The target was an acyl carrier protein from Actinomycetes.

Target sequence: MPSPPSPDEFLTVLEDAYEAAKRIRRTIRMEDDIARGLGIDSLDAMELLLVLEQTYGAALIDAPAIADVETVGDLYDLLVPLTGPSP

Starting nanobody (VHH), numbered sequentially along the chain: EVQLVESGGGLVQPGGSLTLSCAASGFTFRNYAMAWYRQAPGKKRELVAGINPDGSTRYMDSVKGRFTISRDNAKNSVYLQMNSLRAEDTAVYYCATLSIVDVDGRSKIHFLWGQGTLVTVSS

Backbone model:
């Protein structure tokens, strides 16, 4: 099973996934708003979340706390305890 | 209340066809991307097909040419037509959307799945 990422590893994975989905390279920061700040639509967001789930073995999409995620940092904070077995 | 309800799963022989349906309620359906995901036992979830509000689609490579996603905004429904089914397509299929809810000037993200519908492709 993969370990929880460092913040820098997480941001790199997310930037790579963003570039693959949008074909634009951008720097992503923990304070960025996911929905409005990254300029992504719902399908893009679904794909980014899937990439994170596949990379870290985390059940992000099923987590009730996903509803409280606003920023990239919120997503990271949700990811870390979910790395490993699903509930 | 926001709901996604899948239907249309069942047992089918290899080479057969099924149409999955997903009925949505409780949100402005025409404004949201919709997707079908699937998960086979012991496997990770994978995106099967997605459709944007403007009608543009995307498909995973292994289903291109065999599966067609469509939406009917008047019926608040999304469909997956599955043809030329193979044993590897056996999975629970989930309808999904991501919704953004504005609460007190803050955007909240809701990712919504249905309960899933089982497709079994077996002789």
């Amino acid at each position: 099973m993969p370990s929880p990422p460092s913040p820098d590893e997480f941001l790199t994975v997310l930037e790579d996934a963003y570039e693959a989905a949008k074909r634009i390279r951008r720097t992503i920061r923990m304070e960025d708003d996911i929905a409005r700040g990254l300029g992504i639509d719902s399908l893009d967001a679904m794909e980014l979340l899937l990439v994170l789930e596949q990379t870290y073995g985390a059940a992000l999409i099923d987590a009730p706390a996903i509803a409280d995620v606003e920023t990239v940092g919120d997503l990271y904070d949700l990811l870390v305890p979910l790395t490993g077995p699903s509930p | 209340e926001v709901q996604l309800v899948e239907s249309g799963g069942g047992l089918v022989q290899p080479g057969g066809s099924l149409t999955l349906s997903c009925a949505a309620s409780g949100f402005t359906f025409r404004n949201y991307a919709m997707a079908w995901y699937r998960q086979a036992p012991g496997k990770k979830r994978e995106l099967v097909a997605g459709i944007n509000p403007d009608g543009s689609t995307r498909y995973m490579d292994s289903v291109k040419g065999r599966f067609t996603i469509s939406r009917d905004n008047a019926k608040n429904s999304v469909y997956l037509q599955m043809n030329s089914l193979r044993a590897e397509d056996t999975a629970v299929y989930y309808c999904a959307t991501l919704s953004i809810v504005d609460v007190d000037g803050r955007s909240k993200i809701h990712f919504l799945w249905g309960q899933g519908t089982l497709v079994t492709v077996s002789s």

All structures and effects on binding described here were predicted by computation, and none was measured.

## Round 1: Position 111

The CDR3 replacement F111->G scored far above the starting design and became the running best. The phenylalanine had rested on target I61, whereas glycine only grazed I61 and D62. Binder I109 now reached target I66 and V69, and binder R58 traded its salt bridge with target E47 for one with D41. Removing the ring probably let the loop settle differently, outweighing a lost backbone hydrogen bond from binder L98 to target S42.

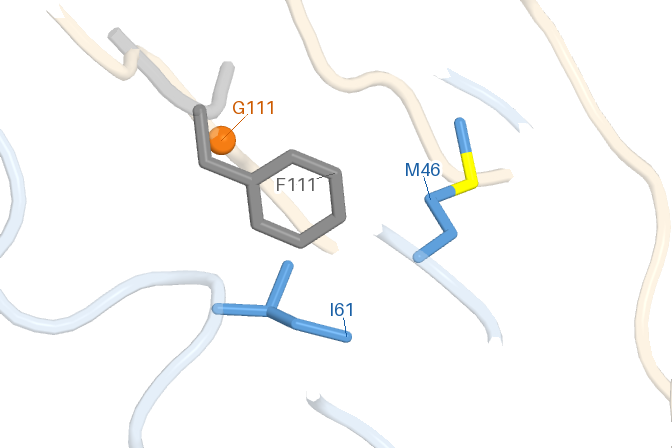
F111->G is shown with the old side chain in gray, the new one in orange, and target M46 and I61 in blue. Dashes in these pictures mark polar contacts in a single prediction; only those that persist from model to model count as bonds in the text.

## Round 2: Positions 52, 53, 99 and 108

N52->E/P53->S/S99->G/K108->R scored above the running best and was carried forward. E52 kept the packing against target L43 and added a hydrogen bond to its backbone, despite lying against the like-charged D41. Where K108 had only brushed target A67, arginine bonded to that residue's backbone and formed a salt bridge with D68. Positions 53 and 99 made little or no contact before or after, making the other two the likelier contributors.

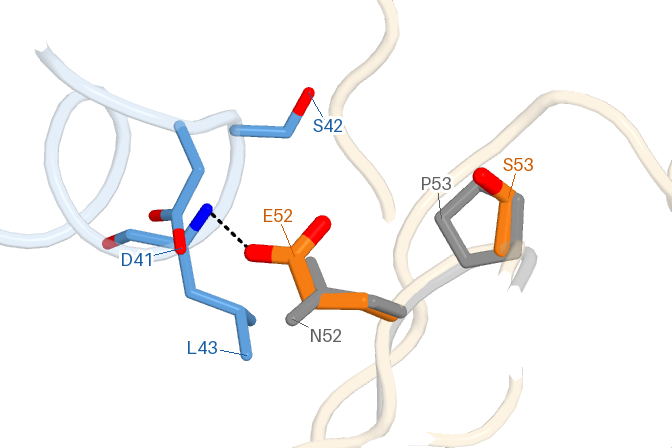
N52->E/P53->S is shown with target D41, S42 and L43.

## Round 3: Positions 58, 98, 99 and 108

R58->Y/L98->I/G99->Y/R108->L scored far below the running best. The binder could not be placed reliably, leaving its new contacts unknown. Losing the arginines that had paired with target D41, D44 and D68 was a plausible cause, although the other replacements may have contributed.

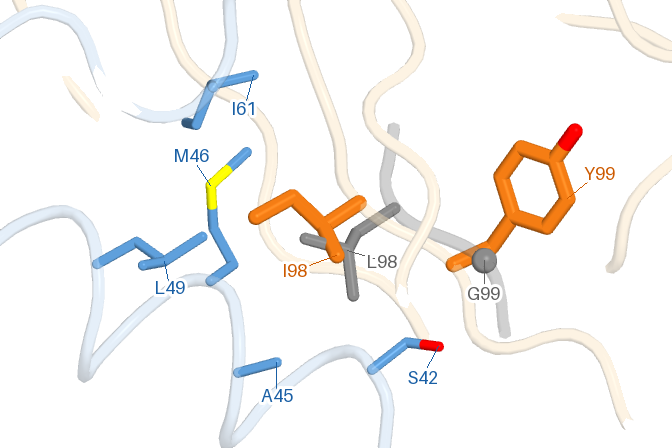
L98->I/G99->Y is shown with target S42, A45, M46, L49 and I61.

## Round 4: Positions 52 and 58

With E52->R/R58->I, the design scored below the running best. The binder shifted, bringing R52 against target E47 and I58 against target L50. The hydrogen bond to target L43 and the salt bridges to D41 and D44 disappeared, suggesting that the former CDR2 pair had helped fix the binder's position.

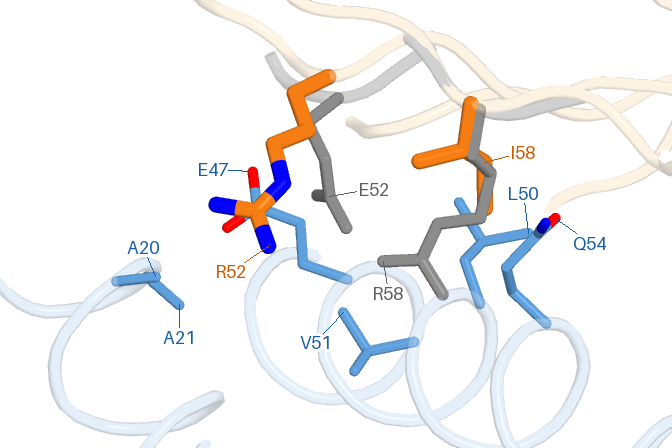
E52->R/R58->I is shown near target E47, L50, V51 and Q54, with the old binder laid onto the new pose.

## Round 5: Positions 52, 99, 108 and 111

Restoring four starting residues through E52->N/G99->S/R108->K/G111->F gave a design that scored far below the running best. The bonds to target L43, A67 and D68 were lost, as was the contact between binder Y37 and target E47. F111 packed against target M46 and I61, and binder R45 gained salt bridges to target E53 and D62, but these additions apparently did not compensate.

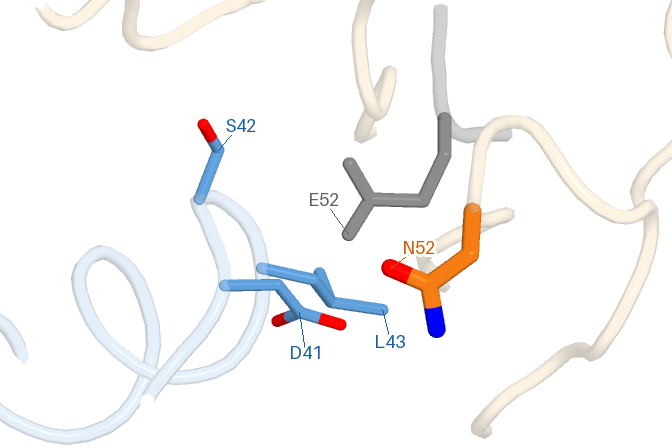
E52->N is shown with target D41, S42 and L43.

## Round 6: Position 97

T97->Y scored below the running best. Threonine had lightly touched target M46 and I61, and the larger tyrosine only skimmed M46. Binder L98 and W113 gained some packing, so the contacts did not explain the decline.

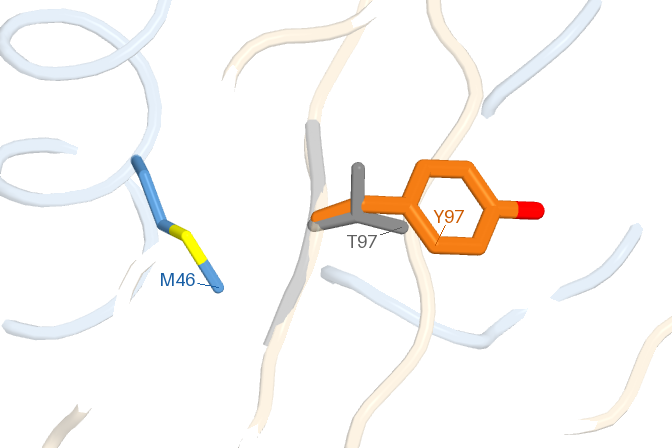
T97->Y is shown beside target M46.

## Round 7: Positions 97 and 106

The pair T97->Y/R106->Y scored below the running best. Y97 again made little contact. R106 had lain against target E70 in a salt bridge, whereas the uncharged tyrosine found no steady partner. Because T97->Y was unfavorable alone, the cost of losing that bridge remained uncertain.

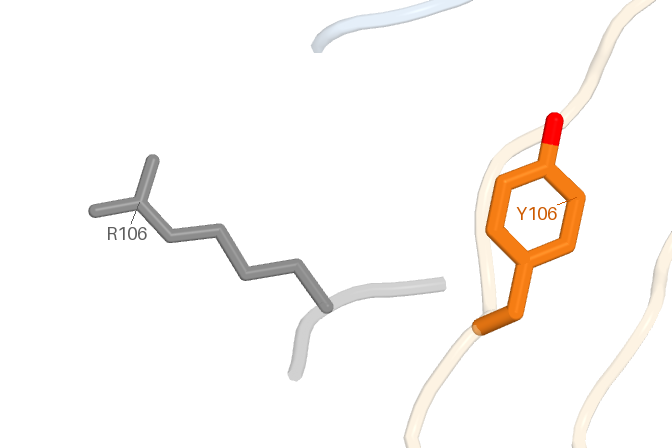
R106->Y is shown with the old binder laid onto the new pose and no target residue close enough to draw.

## Round 8: Positions 52 and 108

E52->N/R108->K scored below the running best. N52 formed a hydrogen bond with target D41 and K108 kept the salt bridge to target D68, but the bonds to the backbone of target L43 and A67 were gone. Those bonds may explain the advantage of the former pair, since arginine offers more hydrogen bond donors than lysine and glutamate reaches farther than asparagine.

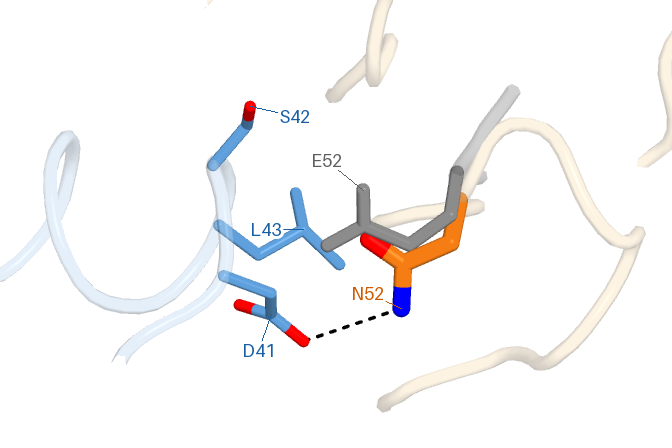
E52->N is shown alongside target D41, S42 and L43.

## Round 9: Positions 99 and 106

The design carrying G99->L/R106->Y scored far below the running best. No dependable complex emerged. Tyrosine removed the charge that had paired with target E70, and leucine may have crowded the loop where glycine had sat near target S42.

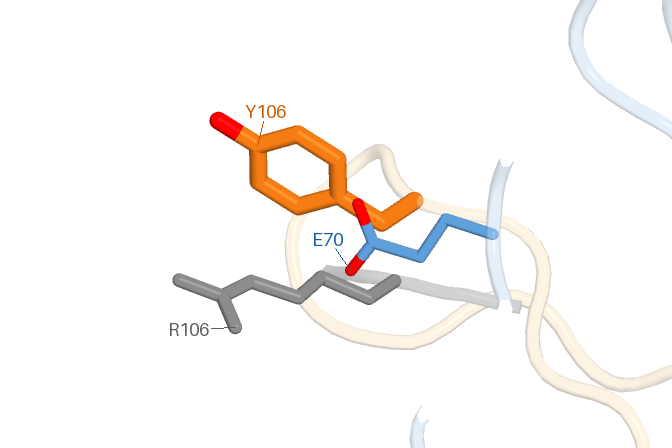
R106->Y is shown with target E70.

## Round 10: Position 107

S107->I scored about level with the running best and was not retained. Serine's hydrogen bond to target R36 gave way to isoleucine packing against target A35 and E70, apparently an even exchange in this design.

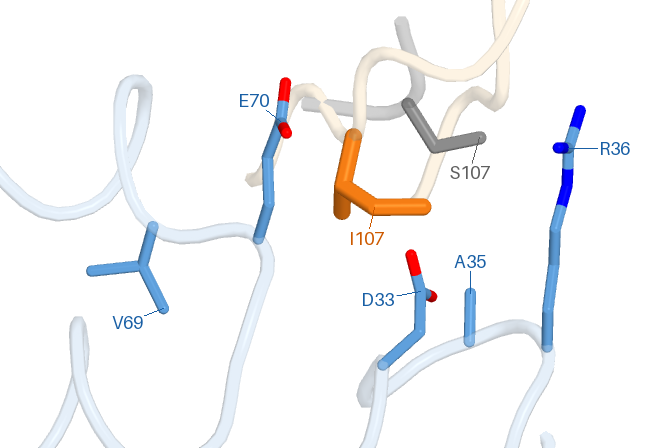
S107->I is shown with target D33, A35, R36, V69 and E70.

## Round 11: Positions 31 and 103

N31->L/V103->E scored above the running best and took its place. Neither position contacted the target steadily, before or after. Elsewhere, binder A35 gained packing against target M46, and binder I109 formed a backbone-to-backbone hydrogen bond with target A67. The benefit was presumably indirect and could not be assigned to either replacement.

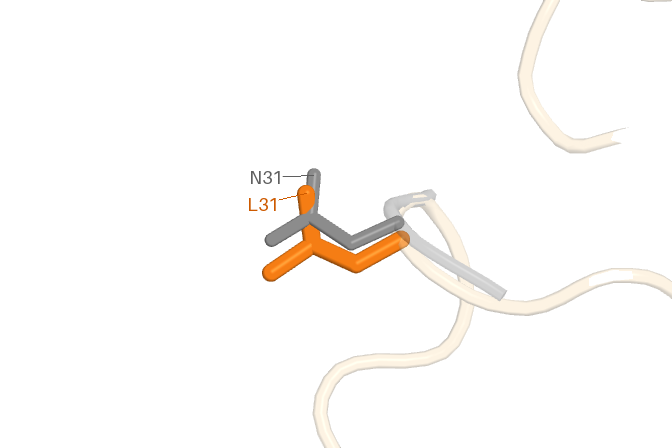
N31->L is shown with no target residue near enough to draw.

## Round 12: Positions 50 and 105

G50->Y/G105->Q scored far below the running best. The glycines had just touched target L43 and R36, respectively, and the variant's placement was uncertain. Larger side chains may have lacked room or disfavored backbone shapes that glycine permits.

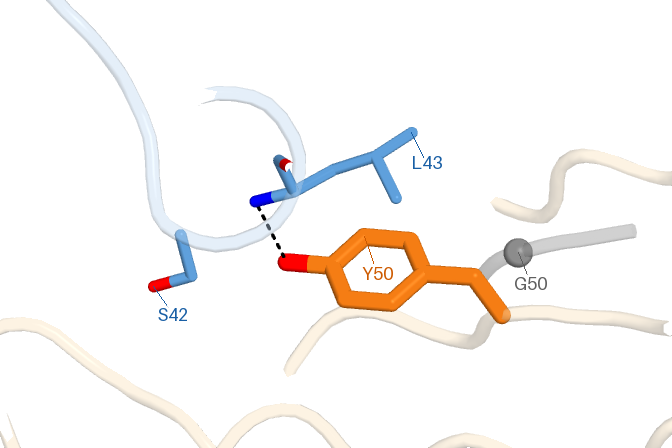
G50->Y is shown with target S42 and L43.

## Round 13: Positions 52, 97, 98 and 110

Together, E52->V/T97->L/L98->Q/H110->M scored far below the running best, with no trustworthy arrangement on the target. Valine could not reproduce the side-chain hydrogen bond to target L43, and glutamine put a polar group where leucine had packed against target S42 and M46. Either could have mattered, as could the changes at the lightly contacting positions 97 and 110.

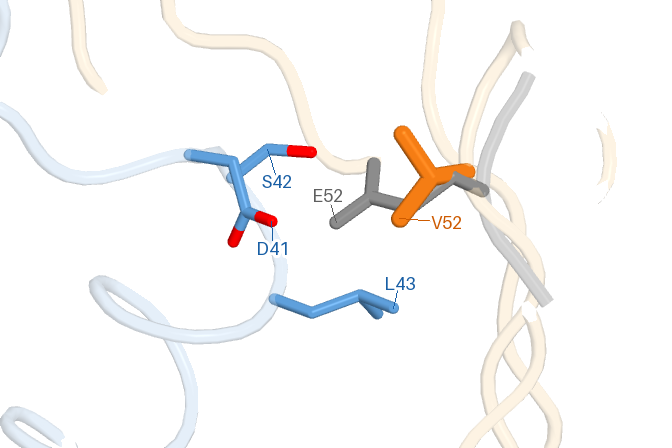
E52->V is shown with target D41, S42 and L43.

## Round 14: Positions 96 and 108

A96->L/R108->Y scored far below the running best. Leucine packed against target M46 and I61, where alanine had only grazed M46, but binder Y37 lost its contacts with target M46 and E47, perhaps through crowding. Y108 leaned on target E70 in place of the bonds to A67 and D68. New salt bridges from binder R45 and R58 did not appear to offset these losses.

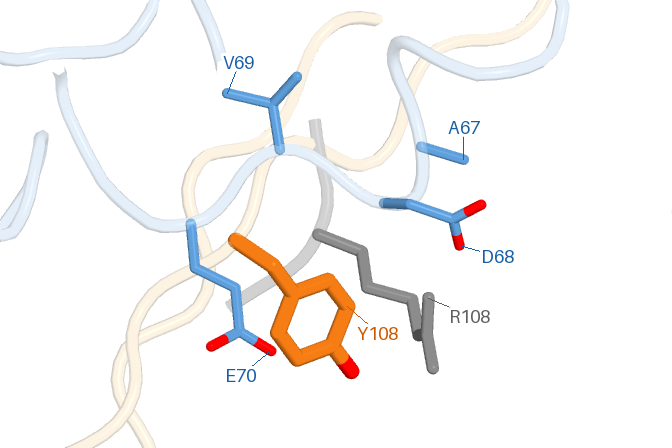
R108->Y is shown with target A67, D68, V69 and E70.

## Round 15: Position 107

S107->I, now made in the design containing L31 and E103, scored far below the running best. It removed the hydroxyl that bonded to target R36, and no reliable binding geometry was found. The same replacement had been neutral in round 10, a difference the contacts did not explain, which might reflect sequence context or variability in the prediction.

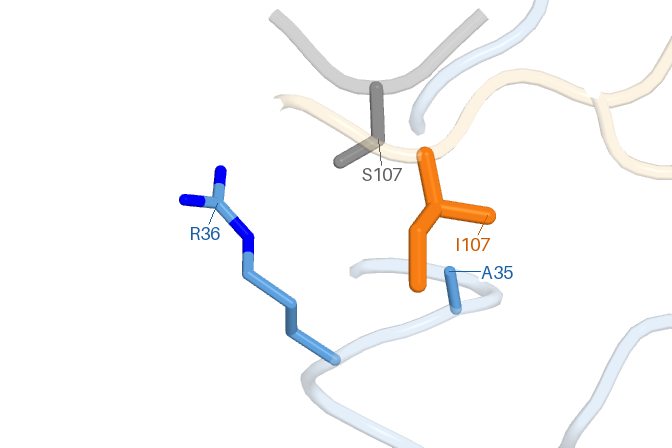
S107->I is shown with target A35 and R36.

## Round 16: Positions 30, 109, 110 and 111

With R30->S/I109->Y/H110->N/G111->L, the design scored far below the running best and could not be positioned with confidence. R30 and H110 had made little or no contact. Tyrosine may have disturbed the fit of position 109 against target I66 and A67, while leucine returned bulk to position 111, where removing it had helped.

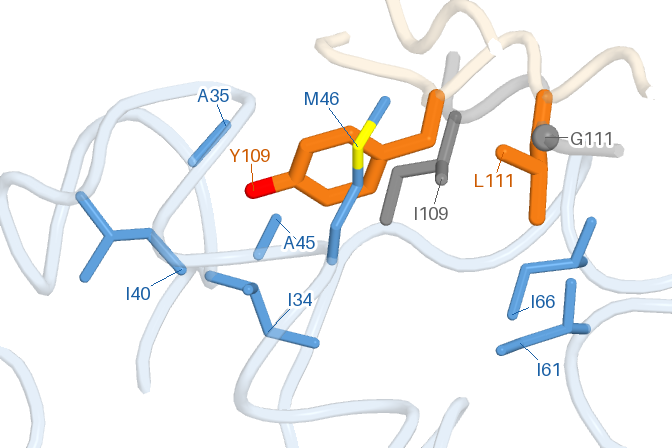
I109->Y/G111->L is shown with target residues including I34, M46, I61 and I66.

## Round 17: Positions 52, 99, 102 and 107

E52->Q/G99->A/D102->E/S107->I scored below the running best. Q52 bonded to target D41 instead of the L43 backbone, and I107 gave up the bond to target R36 for packing against target A35. Binder R45 and R106 also lost packing, while positions 99 and 102 stayed peripheral. The lost bonds offered a possible explanation, although no replacement was isolated.

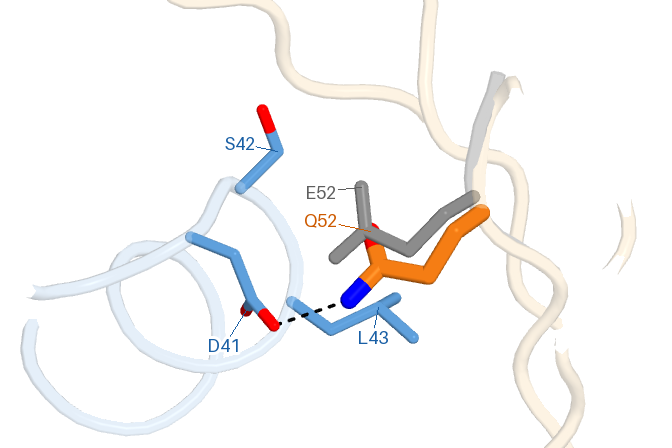
E52->Q is shown with target D41, S42 and L43.

## The final design and the target's preferences

The overall best was the design from round 11, which scored far above the start and had a moderately confident predicted interface. It carried N31->L/N52->E/P53->S/S99->G/V103->E/K108->R/F111->G.

Final sequence: EVQLVESGGGLVQPGGSLTLSCAASGFTFRLYAMAWYRQAPGKKRELVAGIESDGSTRYMDSVKGRFTISRDNAKNSVYLQMNSLRAEDTAVYYCATLGIVDEDGRSRIHGLWGQGTLVTVSS

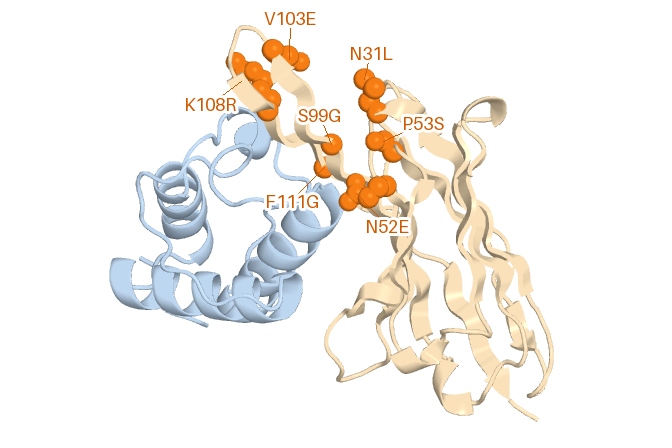
The final complex is shown with the target in pale blue, the binder in pale orange, and side chains that differ from the start as orange spheres.

The predictions favored a binder that met the target's acidic residues with arginines: R58 at target D41 and D44, R108 at D68, and R106 at E70. They also favored hydrogen bonds to the target backbone, from binder E52 to L43 and from binder R108 and I109 to A67. Charge alone was therefore an incomplete guide, since E52 sat beside an acidic residue. Nonpolar and aromatic side chains supplied the packing, with binder A33, A35, Y37, L98, I109 and W113 covering target L43, M46, L50, I61 and I66.

The clearest single preference was for glycine over phenylalanine at binder position 111. Tyrosine at 97 was disfavored, and serine, bonded to target R36, was safer than isoleucine at 107. On the weaker evidence of combined replacements, the predictions also argued against enlarging binder G50, A96, G99 or G105, and against exchanging the three arginines for uncharged residues.